Engineer: The target is the molybdopterin synthase sulfur carrier subunit from Flavobacterium: MTIQIFGNLNDVVNKPFAVTYPVSVGAFKAILLQHFPELRSMSFQIAIDRQMNEDETLLLTENNEIALLPPFSGG

The starting antibody Fv, numbered sequentially along each chain, is: VH: EVQLLESGGGLEQPGGSLRLSCVVSGFSVGEQVMNWVRQAPGKGLEWVAIISSSGGNTYHADSVKGRFTISRDDSKNTLFLQMNNLRAEDTAVYYCTTLMVSPDEGLGSFWGQGTLVTVSS VL: DIVMTQSPLSLPVSPGEPASISCRSTQSEPNEDINDIDWYLQKPGQSPQLLIYLAKLRASGVPDRFSGSGSGTYFTLKISRVEAEDFGVYYCVQREGVYQTFGQGTKLEIK

Analyst: All structures and binding outcomes here are computed predictions, not measurements.

Engineer: What does light arginine 95 to tyrosine do?

Analyst: It ranks better and becomes the template. In CDR-L3, Arg95 lies against target Arg40, putting two positive charges together. Tyrosine keeps the packing without the charge, which probably relieves repulsion.

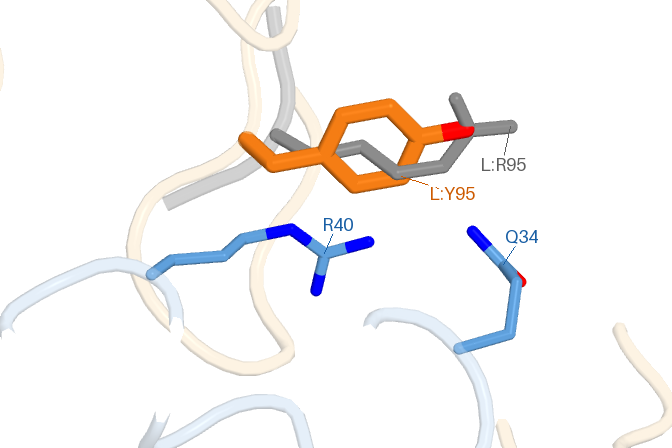
Light arginine 95 to tyrosine near target Gln34 and Arg40, with the old side chain gray, the new orange and target residues blue. Here and below, any dashes link polar atoms that lie close in one sampled model; the discussion ignores those that don't recur across predictions.

Engineer: And light glycine 97 to tyrosine, in the same loop?

Analyst: It ranks about the same, so the template stays. The backbone hydrogen bond to target Arg40 persists, and the ring adds contact with target Pro37 and Glu38, to no evident benefit.

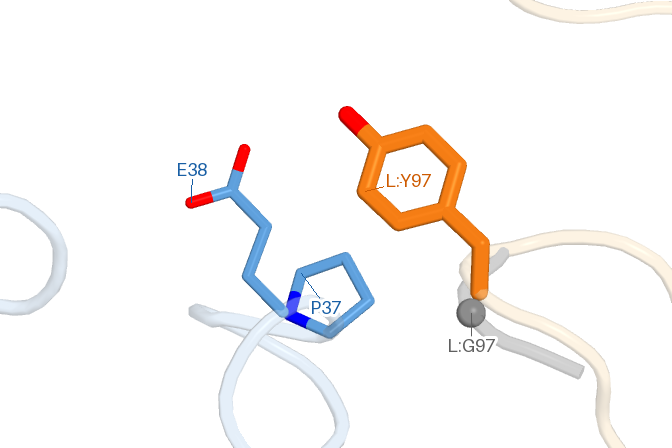
Light glycine 97 to tyrosine, with target Pro37 and Glu38.

Engineer: What about heavy glutamate 105 to aspartate?

Analyst: The modelled interaction is essentially unchanged, and glutamate stays. The shorter CDR-H3 side chain loses target Val23 but still reaches Pro22 and Leu59, and the backbone hydrogen bond with target Ser24 holds.

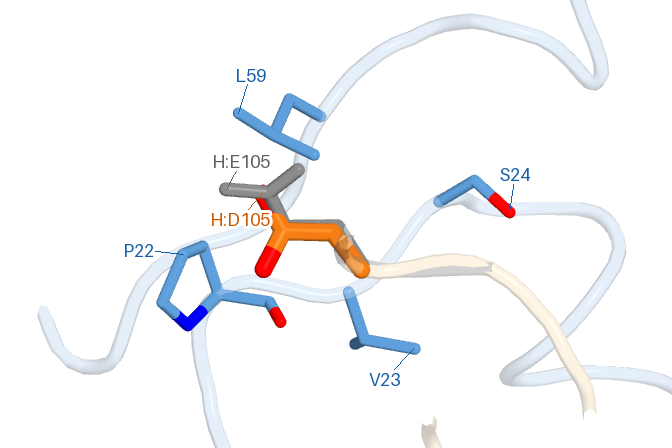
Heavy glutamate 105 to aspartate, with target Pro22, Val23, Ser24 and Leu59.

Engineer: Light aspartate 36 to glutamine, with light tyrosine 95 to alanine?

Analyst: That variant is far less likely to bind, by the model. Asp36 in CDR-L1 forms a salt bridge with target Arg40, whereas neutral glutamine finds no stable contact. Light Ala95 still touches that arginine, but light Gly97 loses its hydrogen bond to it. The missing charge pair is a plausible cause, though removing the ring may also matter.

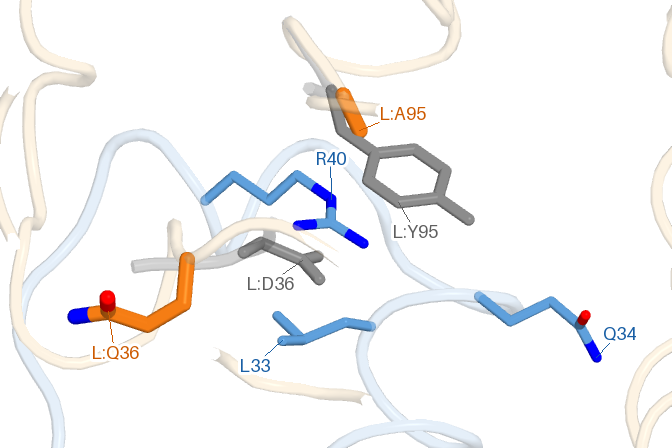
Light aspartate 36 to glutamine and tyrosine 95 to alanine, with target Leu33, Gln34 and Arg40.

Engineer: Heavy glutamate 105 to proline, plus light tyrosine 95 to glycine?

Analyst: The pair ranks far worse. The complex cannot be placed reliably, so there are no new contacts to read. Proline lacks a backbone NH and might disturb the pairing with target Ser24, while glycine removes the ring beside target Arg40.

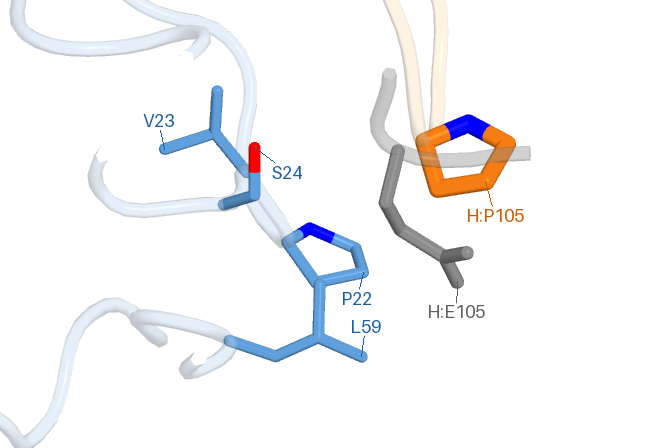
Heavy glutamate 105 to proline, with target Pro22, Val23, Ser24 and Leu59.

Engineer: How do light glutamate 29 to proline and light tyrosine 53 to aspartate fare?

Analyst: The modelled interaction gets much weaker. Light position 29 has no lasting target contact either way. Light Tyr53, a framework residue, covers target Gly26, Ala27 and Ala30 and hydrogen-bonds to the Ala27 backbone. Aspartate only grazes target Ala30 and Gln34, and the binder shifts. A short, charged side chain probably suits this nonpolar helix face poorly.

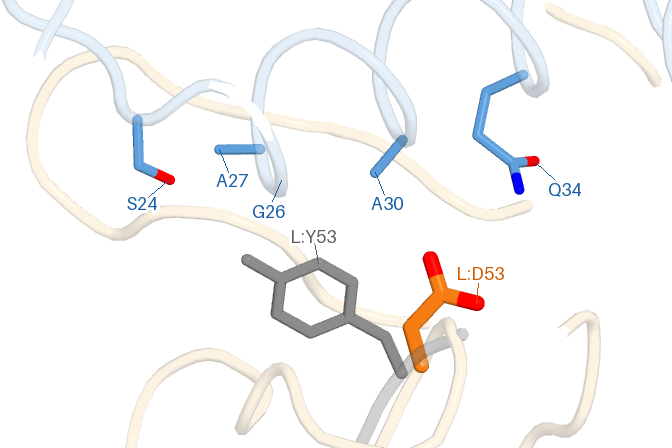
Light tyrosine 53 to aspartate, with target Gly26, Ala27, Ala30 and Gln34.

Engineer: Heavy serine 53 to tyrosine, with heavy valine 101 to isoleucine?

Analyst: Together they are expected to hurt badly. In CDR-H2, serine's hydrogen bond to target His35 gives way to ring contacts with Phe17 and His35. In CDR-H3, isoleucine keeps target Val23 and adds Ala27 and Ile31, while heavy Leu107 loses Ala27. The lost bond or crowding could be responsible, but the edits cannot be separated.

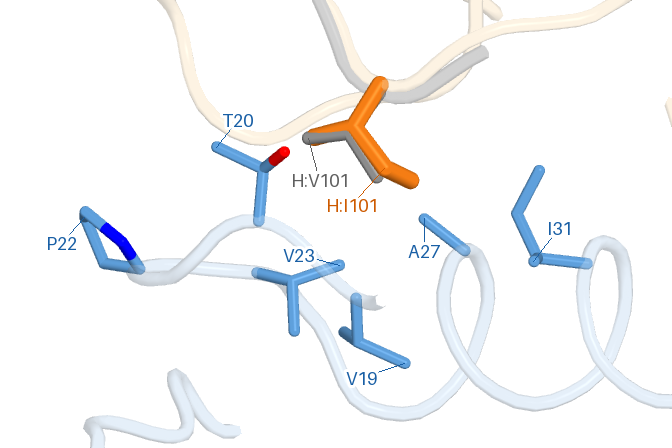
Heavy valine 101 to isoleucine, with target Val23, Ala27 and Ile31.

Engineer: What happens with light tyrosine 95 to histidine?

Analyst: It ranks worse. Both rings rest against target Arg40, so the contacts do not explain the drop. Tyrosine's larger, electron-rich ring may be a better partner for a cation.

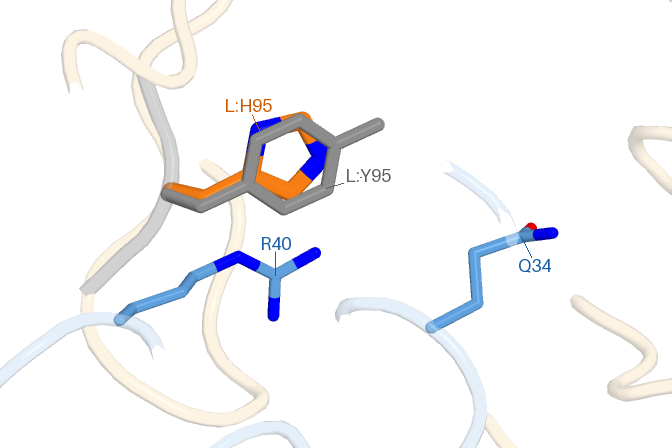
Light tyrosine 95 to histidine, with target Gln34 and Arg40.

Engineer: And light tyrosine 53 to leucine?

Analyst: By the model, binding becomes far less likely. Leucine merely brushes target Ala30, giving up the ring's broad contact and hydrogen bond. Heavy Glu105 also loses target Pro22, Val23 and Ser24. Hydrophobicity alone seems insufficient here, and tyrosine may help seat CDR-H3 too.

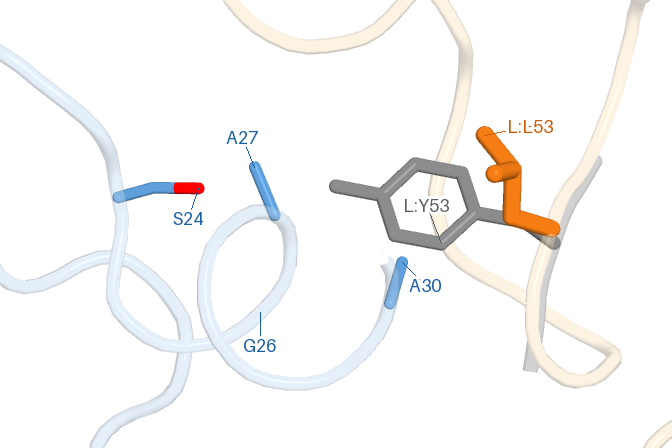
Light tyrosine 53 to leucine, with target Ser24, Gly26, Ala27 and Ala30.

Engineer: Heavy glutamine 32 to methionine, alongside light asparagine 31 to leucine?

Analyst: This variant ranks far worse. The CDR-H1 residue hardly reaches the target in either form. Light Asn31 touches target Ser41 and hydrogen-bonds to the Met42 backbone, which leucine's side chain cannot do; it only skims target Arg40. Light Pro30 and Gly97 also lose contacts, suggesting a looser hold on this target loop.

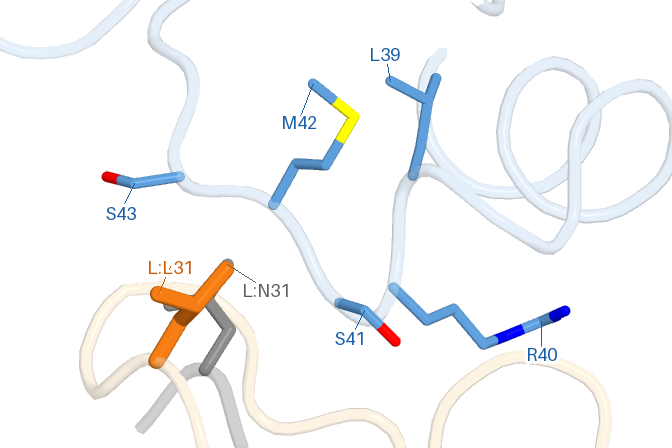
Light asparagine 31 to leucine, with target Arg40, Ser41 and Met42.

Engineer: Light isoleucine 34 to glutamine and light leucine 54 to isoleucine?

Analyst: The modelled interaction weakens sharply. Ile34 in CDR-L1 nestles among target Leu33, Arg40 and Phe44, and glutamine retains only Phe44. Ile54 in CDR-L2 keeps target Lys29 and adds Ala30. A polar amide in a largely greasy spot is the likelier problem, though neither edit appears alone.

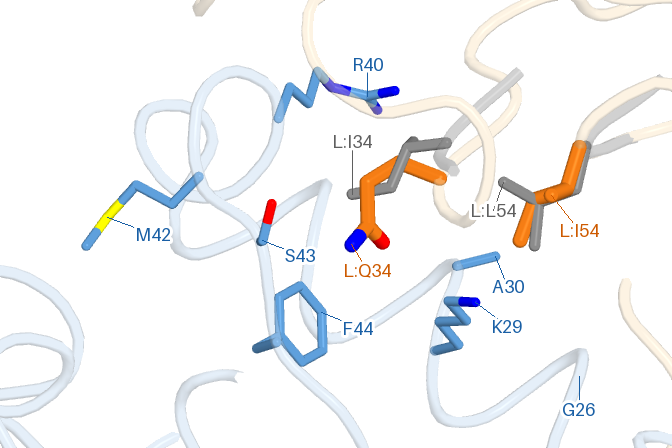
Light isoleucine 34 to glutamine and leucine 54 to isoleucine, with target Lys29, Ala30, Arg40 and Phe44.

Engineer: What about heavy glutamate 105 to leucine?

Analyst: It is expected to hurt. Leucine keeps target Pro22, Leu59 and the Ser24 bond and loses Val23, just as the tolerated aspartate does. The difference may lie nearby, where heavy Leu107 loses target Ala27.

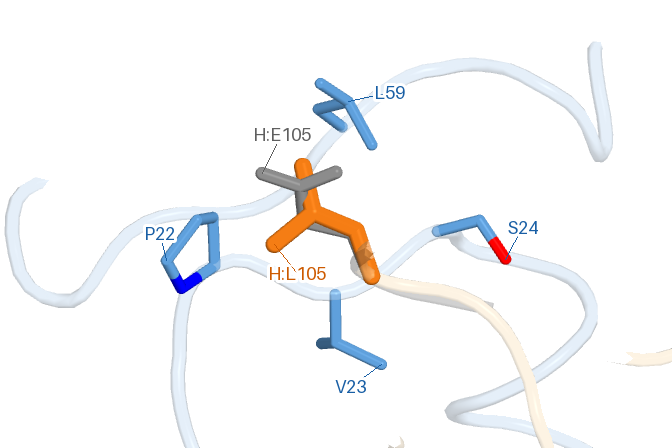
Heavy glutamate 105 to leucine, with target Pro22, Val23, Ser24 and Leu59.

Engineer: Heavy serine 109 to alanine, with light proline 30 to alanine?

Analyst: The ranking hardly moves, and neither is kept. Heavy position 109 has no consistent target contact, and light Ala30 touches target Ser41 as proline does.

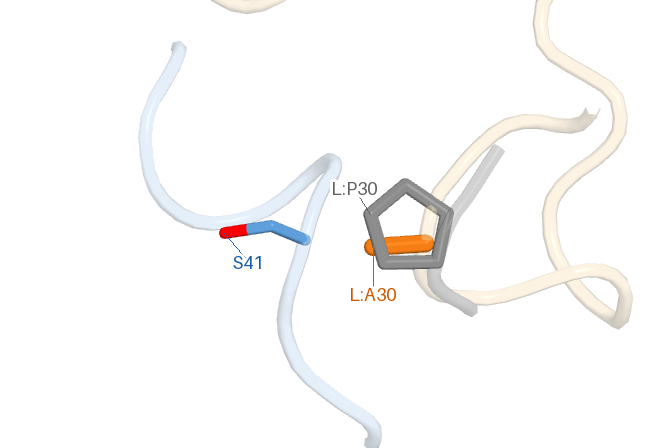
Light proline 30 to alanine, with target Ser41.

Engineer: Heavy glutamate 105 to aspartate again, now with light glycine 97 to serine?

Analyst: The combination ranks far worse. Heavy Asp105 loses target Val23 and this time the Ser24 bond, while heavy Leu107 loses Ala27. Light Ser97 trades the backbone bond to target Arg40 for glancing contacts. Aspartate alone is tolerated, which points to serine or the combination.

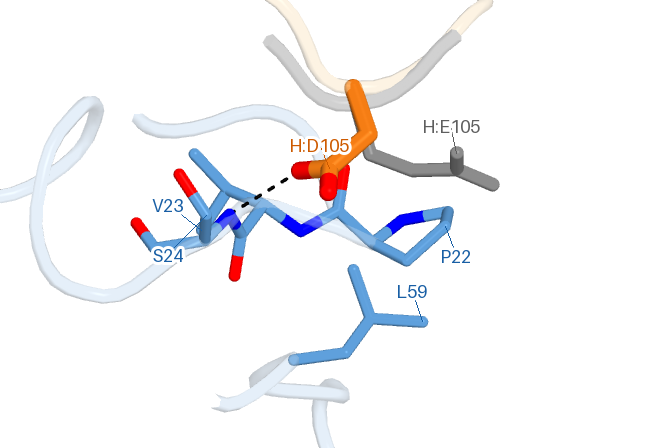
Heavy glutamate 105 to aspartate, with target Pro22, Val23, Ser24 and Leu59.

Engineer: Heavy glutamate 105 to glycine, with light valine 98 to proline?

Analyst: The modelled interaction gets stronger, and this becomes the template. Glycine gives up the side-chain packing but keeps the backbone bond with target Ser24, and heavy Val101 gains target Ile31. Light Pro98 meets target Pro37 as valine does. Glycine may let CDR-H3 settle, or proline may stiffen CDR-L3; neither can take sole credit.

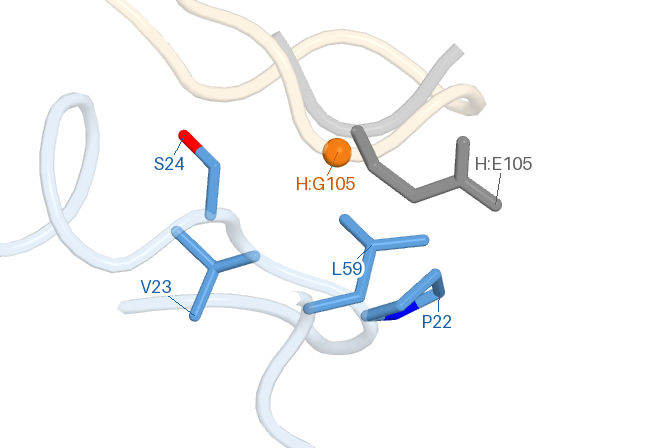
Heavy glutamate 105 to glycine, with target Pro22, Val23, Ser24 and Leu59.

Engineer: Light glutamate 32 to proline, plus light leucine 57 to asparagine?

Analyst: They are expected neither to help nor to hurt, so the template stands. Light position 32 makes no regular contact. In CDR-L2, asparagine swaps packing against target Gly26 and Glu56 for a hydrogen bond to Glu56, which loses its salt bridge with light Lys56. Gains and losses may cancel.

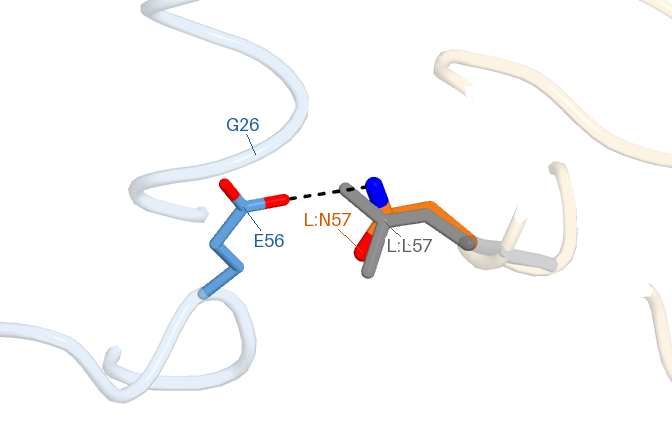
Light leucine 57 to asparagine, with target Gly26 and Glu56.

Engineer: And light glycine 97 to glutamate?

Analyst: It is about as likely to bind, by the model, and glycine stays. New packing against target Pro37 and Glu38 perhaps offsets repulsion from Glu38 and the lost backbone bond to target Arg40. Light Tyr95 also loses a hydrogen bond to target Gln34, and light Pro98 leaves Pro37.

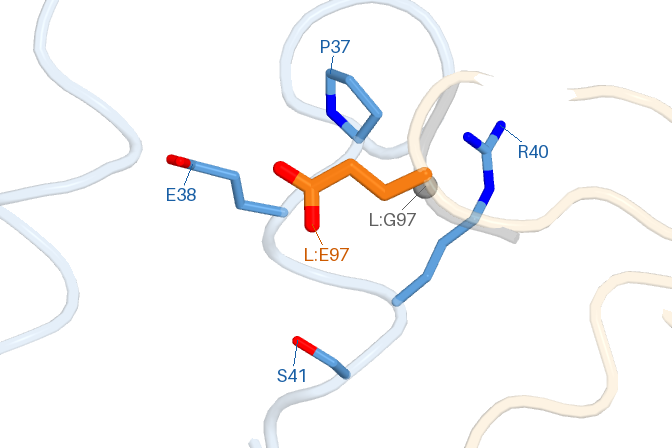
Light glycine 97 to glutamate, with target Pro37, Glu38 and Arg40.

Engineer: Which design comes out best?

Analyst: The one combining light arginine 95 to tyrosine, heavy glutamate 105 to glycine and light valine 98 to proline. It ranks far better than the start, with a confidently predicted interface: VH: EVQLLESGGGLEQPGGSLRLSCVVSGFSVGEQVMNWVRQAPGKGLEWVAIISSSGGNTYHADSVKGRFTISRDDSKNTLFLQMNNLRAEDTAVYYCTTLMVSPDGGLGSFWGQGTLVTVSS VL: DIVMTQSPLSLPVSPGEPASISCRSTQSEPNEDINDIDWYLQKPGQSPQLLIYLAKLRASGVPDRFSGSGSGTYFTLKISRVEAEDFGVYYCVQYEGPYQTFGQGTKLEIK

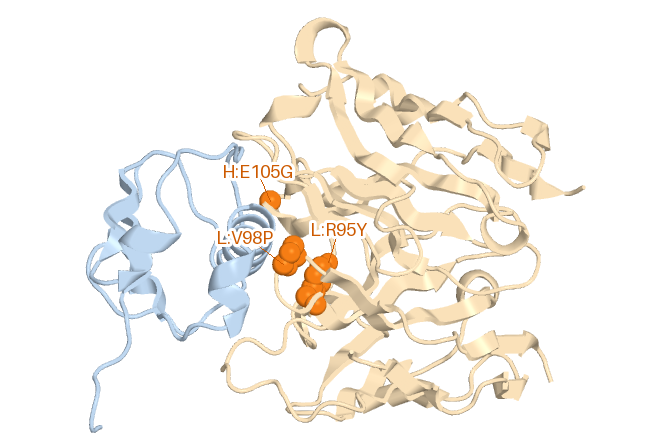
The final complex, with the target pale blue, the binder pale orange and side chains that differ from the start as orange spheres.

Engineer: So what does this target want from a binder?

Analyst: Around target Arg40, the predictions favor an acid at light 36, tyrosine at light 95 and a hydrophobic side chain at light 34 that reaches target Leu33 and Phe44. On the target helix, they favor light Tyr53 and heavy Leu107 over Ala27 and Ala30, and probably a small hydrogen-bonding residue at heavy 53 for His35. At heavy 105, backbone pairing with target Ser24 appears to matter more than side-chain packing, and glycine there does best together with light Pro98.

They disfavor arginine or histidine at light 95, losing the ring at light 53, and leucine at heavy 105. Paired edits also caution against a neutral residue at light 36, a polar one at light 34, leucine at light 31 and proline at heavy 105. Extra contacts at light 97 bring no predicted gain.